# Mutations in an antibody Fv against a Sphingomonas YdhG-like domain-containing protein

Target, a YdhG-like domain-containing protein from Sphingomonas: MCGGTLSGDIAARLADARRLVRAAWPGAVERSLKRSEGQTFLYAASATGAAVLRLVVDPPNLILHFAEGVRLSDPLCLLQGEGRRGRYICLGSPRIRDDGDVSALIHAAVAGMEPGG

Starting Fv, numbered sequentially along each chain: VH: DVQLQESGPSLVKPSQTLSLTCSVTGDEITEFDYSWIRKFPGNRLEYMGFVDFEGNVYYNPSLKSRISITRDTSKNQYYLDLNSVTTEDTATYYCANRNLYYWGQGTLVTVSA VL: DIVLTQSPATLSVTPGNSVSLSCRASQSVSGYLHWYQQKSHESPRLLIKYASYSMSGIPSRFSGSGSGTDFTLSINSVETEDFGMYFCQQGYTNLYTFGGGTKLEIK

Modelled complex:
């Protein structure tokens, strides 16, 4: 759950989250967008491809957004959002048991990419 | 820095469509999500909806039959259309980013015969 | 809709004294509760996000606490520039809702 939750150093948690994405998707191309209040990291199959997922820095929270999240199997009900396609999780949520829960969603998102895209 | 600025008419007649533009600078609207909010006389704030970075929309259910949020990515602008307005739609209208961290300065729209 | 009830509606305070503003949600919003200040003829200014995280540039005399349904904004040693309206807002659902506001005024 986001908001009000105690979390560690946001910088250390961000570094851990970026490593987790790279471990789950070694071929990802990462781009960053910087804002006055934080950063967003976009992950795609190519430098010009659409982002499959985004890591959003919104202190004190880290948010992982899945562009096609509506298609993902989510037996633990970690995904939030009511958009037509996208869904997100808060990496500080107490419903996340360990990194494996997050990795499973990332693997599912990568496996669901359209061929050729 | 991110800046948002509302523009449009300040007076709209009942039954017409209220149309507003939000001009965004400092961010690309293809990368982030944006909202419309209004503040009625008497200090009541109402969230109207958002458009996400892919162009998908969410609308307040109380407005769903009358509201349209669209965008023009080549101009880095997004828009509010509110159909069939009545005097109850008189308010100050704000654009903001989705999380409401950055707000425009607001524009008062009066609906009057 | 998630209803946010702010109390008191008006709070009169002598500068230098401390105050607490209440926001209660009709159902749990977890920690997705944000506080805004709005002075006359200005747009709302975000003070505190996620119940207790202070935005950059906000004076340290502002602090937030709470989770679930009960939230508090505290202002220690109120200054004359603090007078105006204060709103809470929940972001737990896509249909964001706001409290009715608390007017902070000079006693």
């Amino acid at each position: 759950m986001c908001g009000g939750t105690l979390s560690g150093d946001i910088a250390a948690r961000l570094a851990d989250a970026r490593r987790l994405v790279r471990a789950a998707w070694p071929g990802a191309v990462e781009r960053s967008l910087k804002r006055s209040e934080g950063q967003t990291f976009l992950y795609a199959a190519s430098a010009t491809g659409a982002a499959v997922l985004r890591l959003v820095v919104d202190p004190p929270n880290l948010i992982l957004h899945f562009a096609e999240g509506v298609r993902l199997s989510d037996p633990l009900c970690l995904l939030q959002g009511e958009g037509r396609r996208g869904r997100y999780i808060c990496l500080g949520s107490p419903r996340i048991r360990d990194d494996g829960d997050v990795s499973a969603l990332i693997h599912a998102a990568v496996a669901g990419m359209e061929p050729g895209g | 820095d991110v800046q948002l600025q509302e523009s449009g008419p300040s007076l709209v007649k009942p039954s017409q469509t209220l149309s507003l533009t939000c001009s965004v600078t400092g961010d690309e609207i293809t990368e982030f999500d944006y909202s419309w909010i209004r503040k009625f006389p008497g200090n009541r704030l109402e969230y109207m909806g958002f458009v996400d970075f892919e162009g998908n929309v969410y609308y307040n259910p109380s407005l769903k039959s009358r509201i349209s949020i669209t965008r023009d990515t080549s101009k880095n602008q997004y828009y509010l259309d509110l159909n069939s307005v009545t005097t109850e739609d008189t308010a100050t209208y704000y654009c903001a980013n989705r999380n409401l961290y950055y707000w425009g300065q607001g524009t008062l729209v009066t609906v009057s015969a | 809709d998630i209803v946010l009830t702010q109390s008191p509606a008006t709070l009169s305070v002598t500068p230098g004294n401390s105050v607490s503003l209440s926001c209660r949600a009709s159902q749990s919003v977890s920690g997705y509760l944000h506080w805004y200040q709005q002075k006359s003829h200005e747009s709302p200014r975000l003070l505190i996000k996620y119940a207790s995280y202070s935005m950059s540039g906000i004076p340290s005399r502002f602090s937030g606490s709470g989770s679930g349904t009960d939230f508090t904004l505290s202002i220690n040693s109120v200054e004359t520039e603090d007078f105006g309206m204060y709103f809470c807002q929940q972001g737990y659902t896509n249909l964001y809702t706001f409290g009715g506001g608390t007017k902070l005024e000079i006693k």

All structures and binding outcomes here are predictions from modelling, not measurements.

## Design 1

Heavy-chain N56D with light-chain Y32N and M55L yields a binder predicted to grip the target far more firmly than the starting Fv. In CDR-H2, N56 only grazes target R84, whereas D56 packs against it and forms a salt bridge, a plausible source of the gain. Light-chain N32 keeps the tyrosine's hydrogen bond to the target C2 backbone, and L55 makes no steady contact. This design becomes the current lead.

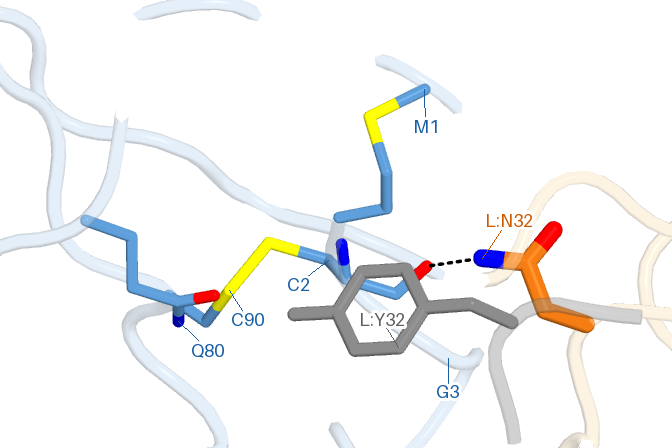
Light-chain Y32N near target C2 and Q80, with the old side chain gray, the new one orange and target residues blue. Dashes in these pictures mark polar contacts in a single prediction; the description keeps to bonds found in a majority of the models.

## Design 2

In the model, light-chain N32Y, G91S and N94S appear to compromise binding. The restored CDR-L1 tyrosine lies against target M1, C2 and G3, and S94 hydrogen-bonds to target E82. These added contacts do not explain the decline, and design 1 remains the current lead.

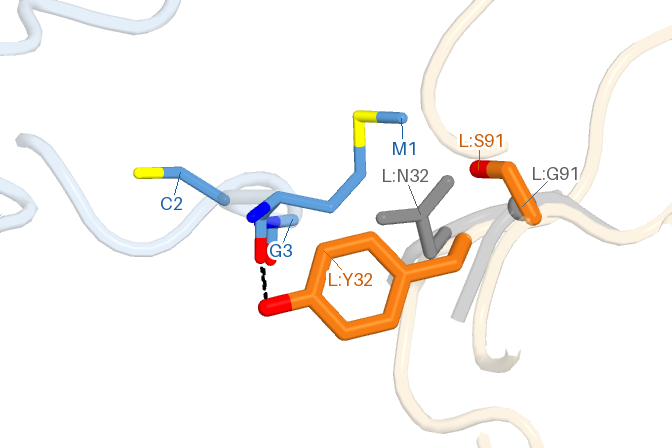
Light-chain N32Y and G91S beside target M1, C2 and G3.

## Design 3

For the binder carrying heavy-chain D56R and Y102N with light-chain G31N, predicted association is strongly disfavored relative to the current lead. No reliable pose emerges. Arginine would put a positive charge beside target R84, and Y102N removes a CDR-H3 ring that rests on target E37, so either could contribute.

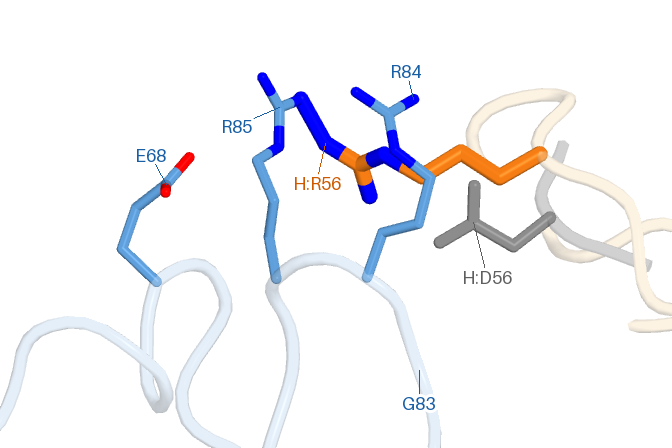
Heavy-chain D56R near target G83, R84 and R85.

## Design 4

With heavy-chain F53Q and light-chain Y50N and G91F applied, binding is predicted to be reduced. Heavy-chain Q53 loses the ring's packing against target R54 and H65. Light-chain N50 trades hydrogen bonds to target D58 and N61 for one to the C2 backbone, while F91 meets target M1. The three effects cannot be separated.

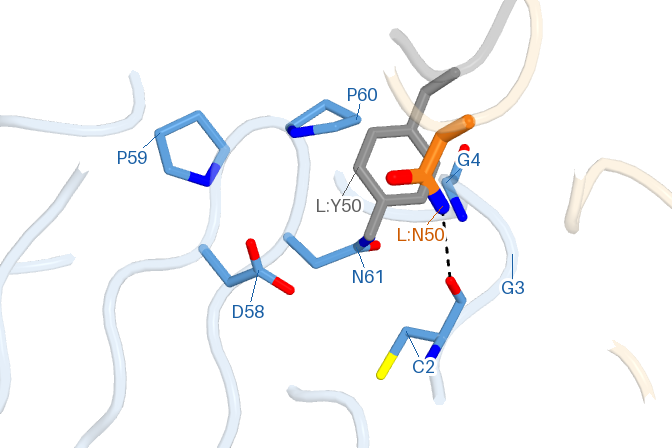
Light-chain Y50N among target C2, D58, P60 and N61.

## Design 5

In the presence of heavy-chain R98Y and light-chain Y50I and Y96I, modelled binding appears diminished. In CDR-L2, I50 still touches target G3 and P60, but its side chain cannot hydrogen-bond to D58 or N61. That loss may outweigh new contacts from heavy-chain Y98 to target M1 and from heavy-chain N99 to target D58.

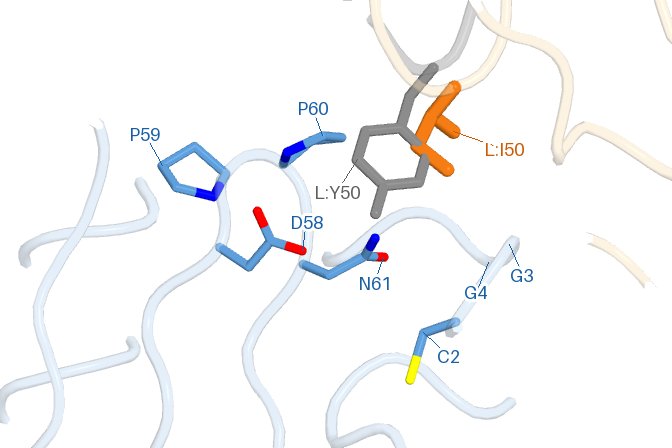
Light-chain Y50I among target G3, D58, P60 and N61.

## Design 6

By computation, heavy-chain D27Q and light-chain Y96L compromise binding severely. In CDR-H1, D27 forms a salt bridge with target R35, which neutral glutamine hardly reaches. Light-chain Y96 only brushes target M1, so the lost charge pair is the likelier cause, though a structural role for Y96 is possible.

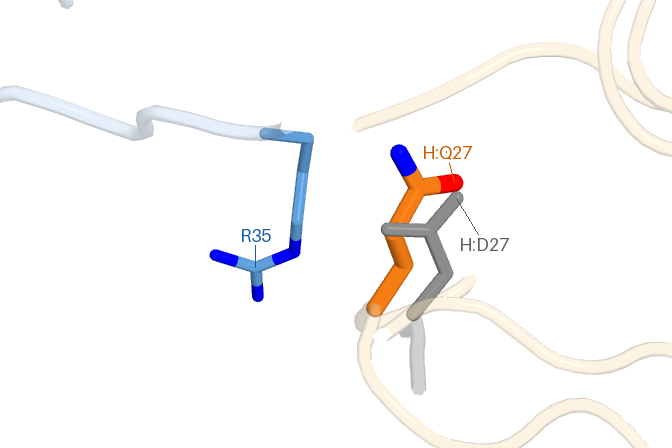
Heavy-chain D27Q beside target R35.

## Design 7

Heavy-chain G26W and N97H with light-chain Y53M yield a binder expected to hold the target far less firmly than the current lead. Light-chain M53 still packs against target P59 and P60, and heavy-chain W26 only skims target R35. Heavy-chain H97 loses a marginal contact with target E37, and light-chain N32 loses its bond to target C2. These modest changes do not readily explain so large a drop.

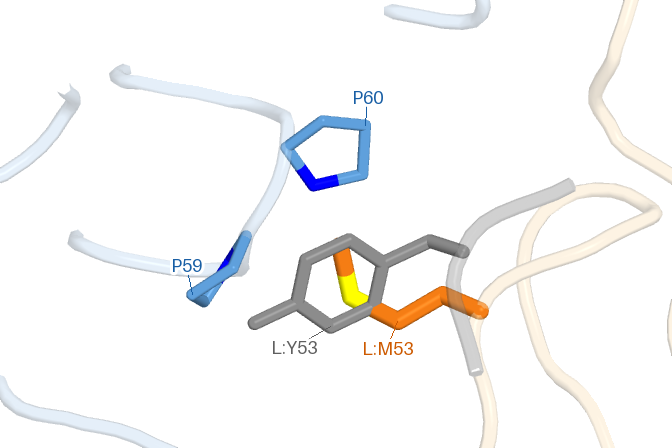
Light-chain Y53M beside target P59 and P60.

## Design 8

For the binder carrying heavy-chain E31M and light-chain T93V and N94V, predicted association is on par with the current lead. In CDR-H1, M31 keeps the packing against target L33 and the backbone hydrogen bond to target R54. Only the salt bridge to R54 goes, suggesting that this charge is dispensable. The CDR-L3 valines make little or no contact, and none of the three mutations is kept.

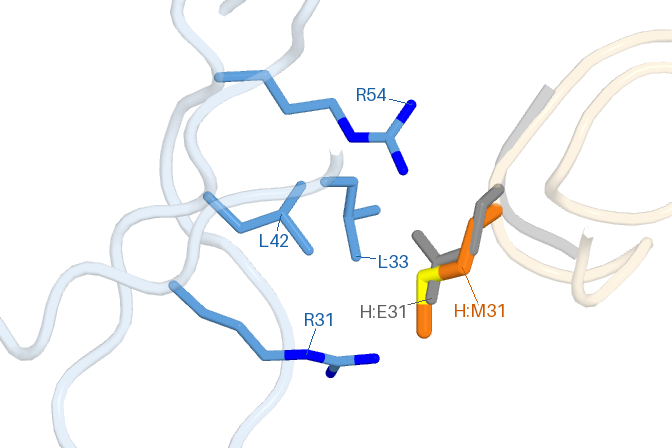
Heavy-chain E31M near target R31, L33 and R54.

## Design 9

With heavy-chain V57I and light-chain G91S applied, predicted binding is enhanced. I57 has no steady target contact and S91 only grazes target M1, so the benefit may be indirect. In CDR-H3, N99 now packs against target E37 and Y102 hydrogen-bonds to its backbone, although light-chain N32 loses its bond to target C2. This design becomes the current lead.

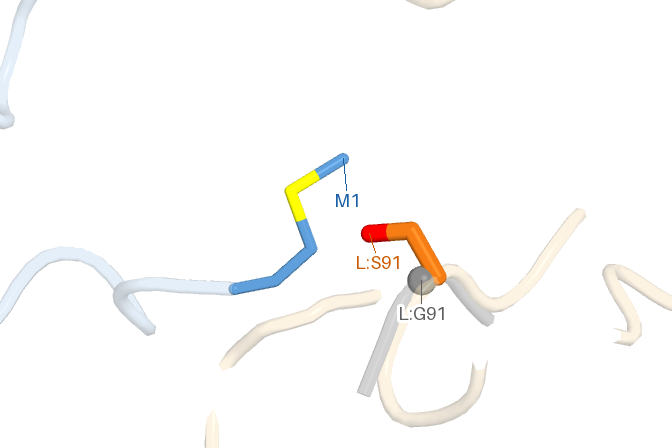
Light-chain G91S beside target M1.

## Design 10

In the presence of light-chain G31R and N94S, computed binding appears diminished. Both positions remain at the margin, near target G3 and E82 respectively. Heavy-chain E31 loses its salt bridge to target R54, and heavy-chain N99 its packing against target E37, so any effect seems indirect.

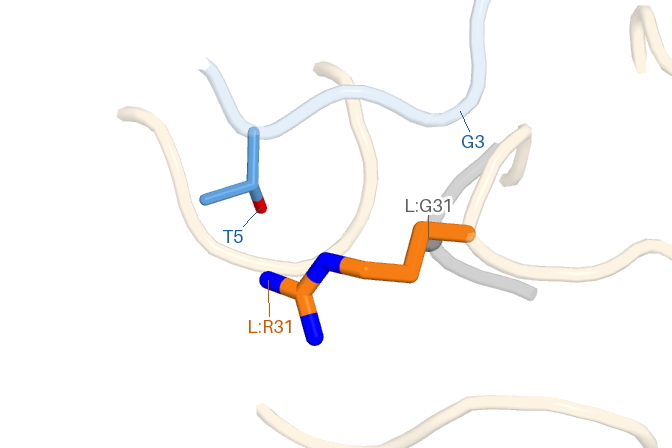
Light-chain G31R near target G3 and T5.

## Design 11

Heavy-chain F32W and Y101T with light-chain Y50N yield a binder predicted to grip less firmly than the current lead. Heavy-chain W32 keeps target R35 but loses L33, and T101 gives up the tyrosine's packing against target S36 and E37. Light-chain N50 touches target G4 and P60 without hydrogen bonding. Lost aromatic packing in the heavy chain may contribute.

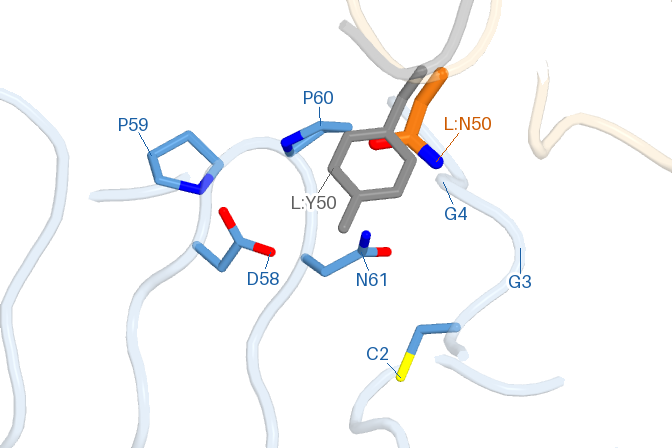
Light-chain Y50N among target G4, D58, P60 and N61.

## Design 12

In the model, heavy-chain E31D and light-chain S91I appear to weaken binding. The shorter acid pairs with target R31 instead of R54, and I91 packs against target M1. Heavy-chain N97 and N99 lose their hydrogen bonds to target E37, perhaps because the bulkier isoleucine disturbs CDR-H3.

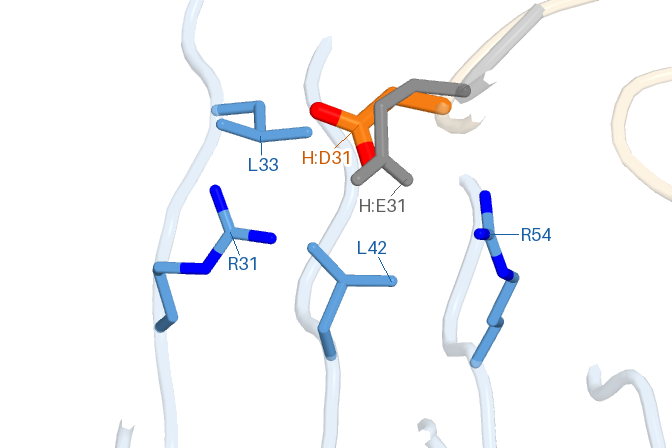
Heavy-chain E31D near target R31, L33 and R54.

## Design 13

For the binder carrying heavy-chain D27W and F53G with light-chain Y53N, computed association is strongly disfavored. The complex cannot be modelled with confidence. In the current lead, these positions supply, respectively, the salt bridge to target R35, packing against R54 and H65, and packing against P59 and P60. Replacing all three probably removes too much support.

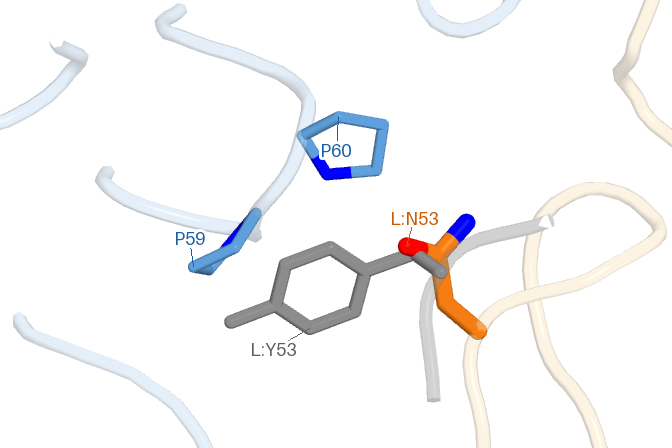
Light-chain Y53N beside target P59 and P60.

## Design 14

With heavy-chain T30G and Y58F and light-chain Y50N applied, binding is predicted to improve. Neither heavy-chain position contacts the target steadily. Light-chain N50 hydrogen-bonds to target N61 and the C2 backbone while fitting against G3, G4 and P60. Heavy-chain N99 switches from target E37 to D58, and heavy-chain E54 gains bonds to target H65 and the G86 backbone.

Y50N also occurs in designs 4 and 11, so its value may depend on the accompanying mutations, or the gain may come from the heavy chain. This design becomes the current lead.

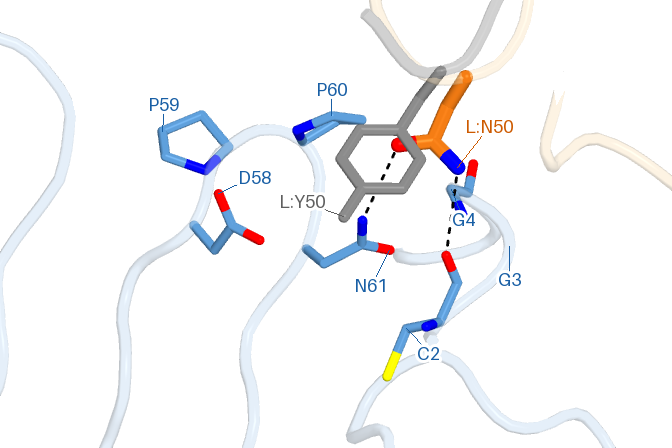
Light-chain Y50N among target C2, G3, G4, P60 and N61.

## Design 15

In the presence of light-chain K49H and Y53M, predicted binding falls sharply. No dependable pose is found. In the current lead, framework residue K49 forms a salt bridge with target D58 and hydrogen-bonds to the P59 backbone. Histidine, shorter and mostly neutral, probably cannot do both, though Y53M may share the cost.

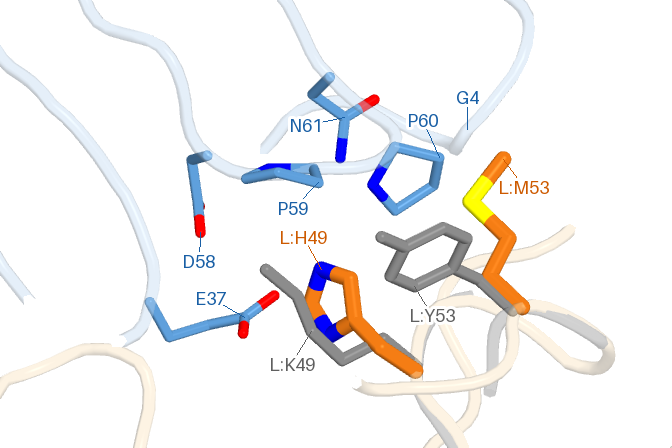
Light-chain K49H and Y53M, laid onto the earlier design's pose, near target D58, P59 and P60.

## Design 16

By computation, heavy-chain N99L with light-chain K49F and S91L greatly compromises binding. The pose is again uncertain. N99L and K49F replace both polar partners of target D58 with hydrophobic groups, which would leave its charge unsatisfied, while S91L adds bulk beside target M1.

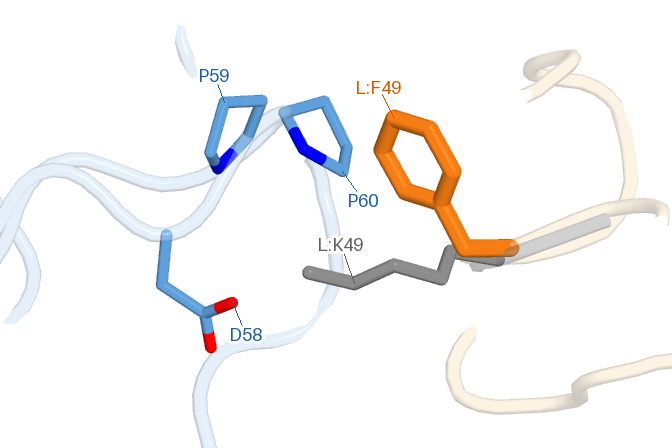
Light-chain K49F, laid onto the earlier design's pose, near target D58, P59 and P60.

## What the predictions favor

Design 14 is the best overall, with far stronger predicted binding than the starting Fv. It carries heavy-chain T30G, N56D, V57I and Y58F and light-chain Y32N, Y50N, M55L and G91S.

Its sequence: VH: DVQLQESGPSLVKPSQTLSLTCSVTGDEIGEFDYSWIRKFPGNRLEYMGFVDFEGDIFYNPSLKSRISITRDTSKNQYYLDLNSVTTEDTATYYCANRNLYYWGQGTLVTVSA VL: DIVLTQSPATLSVTPGNSVSLSCRASQSVSGNLHWYQQKSHESPRLLIKNASYSLSGIPSRFSGSGSGTDFTLSINSVETEDFGMYFCQQSYTNLYTFGGGTKLEIK

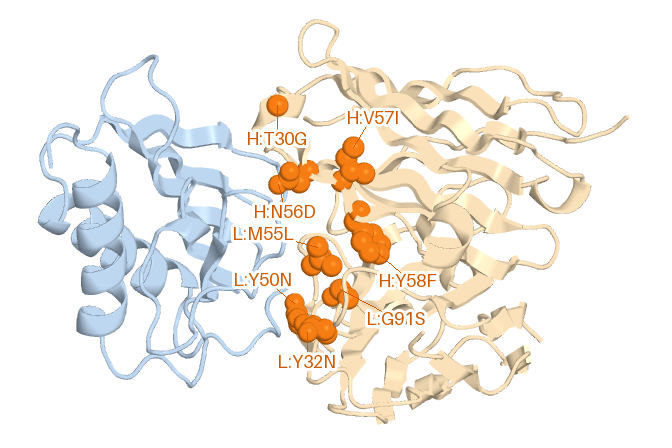
The final complex, with the target pale blue, the binder pale orange and side chains that differ from the start as orange spheres.

Because every design combines mutations, preferences at single positions are inferences. The predictions chiefly favor complementary charges: aspartates at heavy-chain 27 and 56 for target R35 and R84, and lysine at light-chain 49 for target D58, supported by polar heavy-chain N99. Heavy-chain 31 appears to tolerate methionine, which preserves its packing.

They also favor aromatic packing, with heavy-chain F32 on target L33 and R35, heavy-chain F53 on target R54 and H65, heavy-chain Y101 and Y102 along the target R35–E37 loop, and light-chain Y53 on target P59 and P60. Near the target's N-terminus, small polar residues at light-chain 32, 50 and 91 fit well, the two asparagines bonding to its backbone.

The predictions disfavor neutralizing or reversing the three main charges, replacing those aromatic residues, and placing bulky hydrophobic side chains at light-chain 91.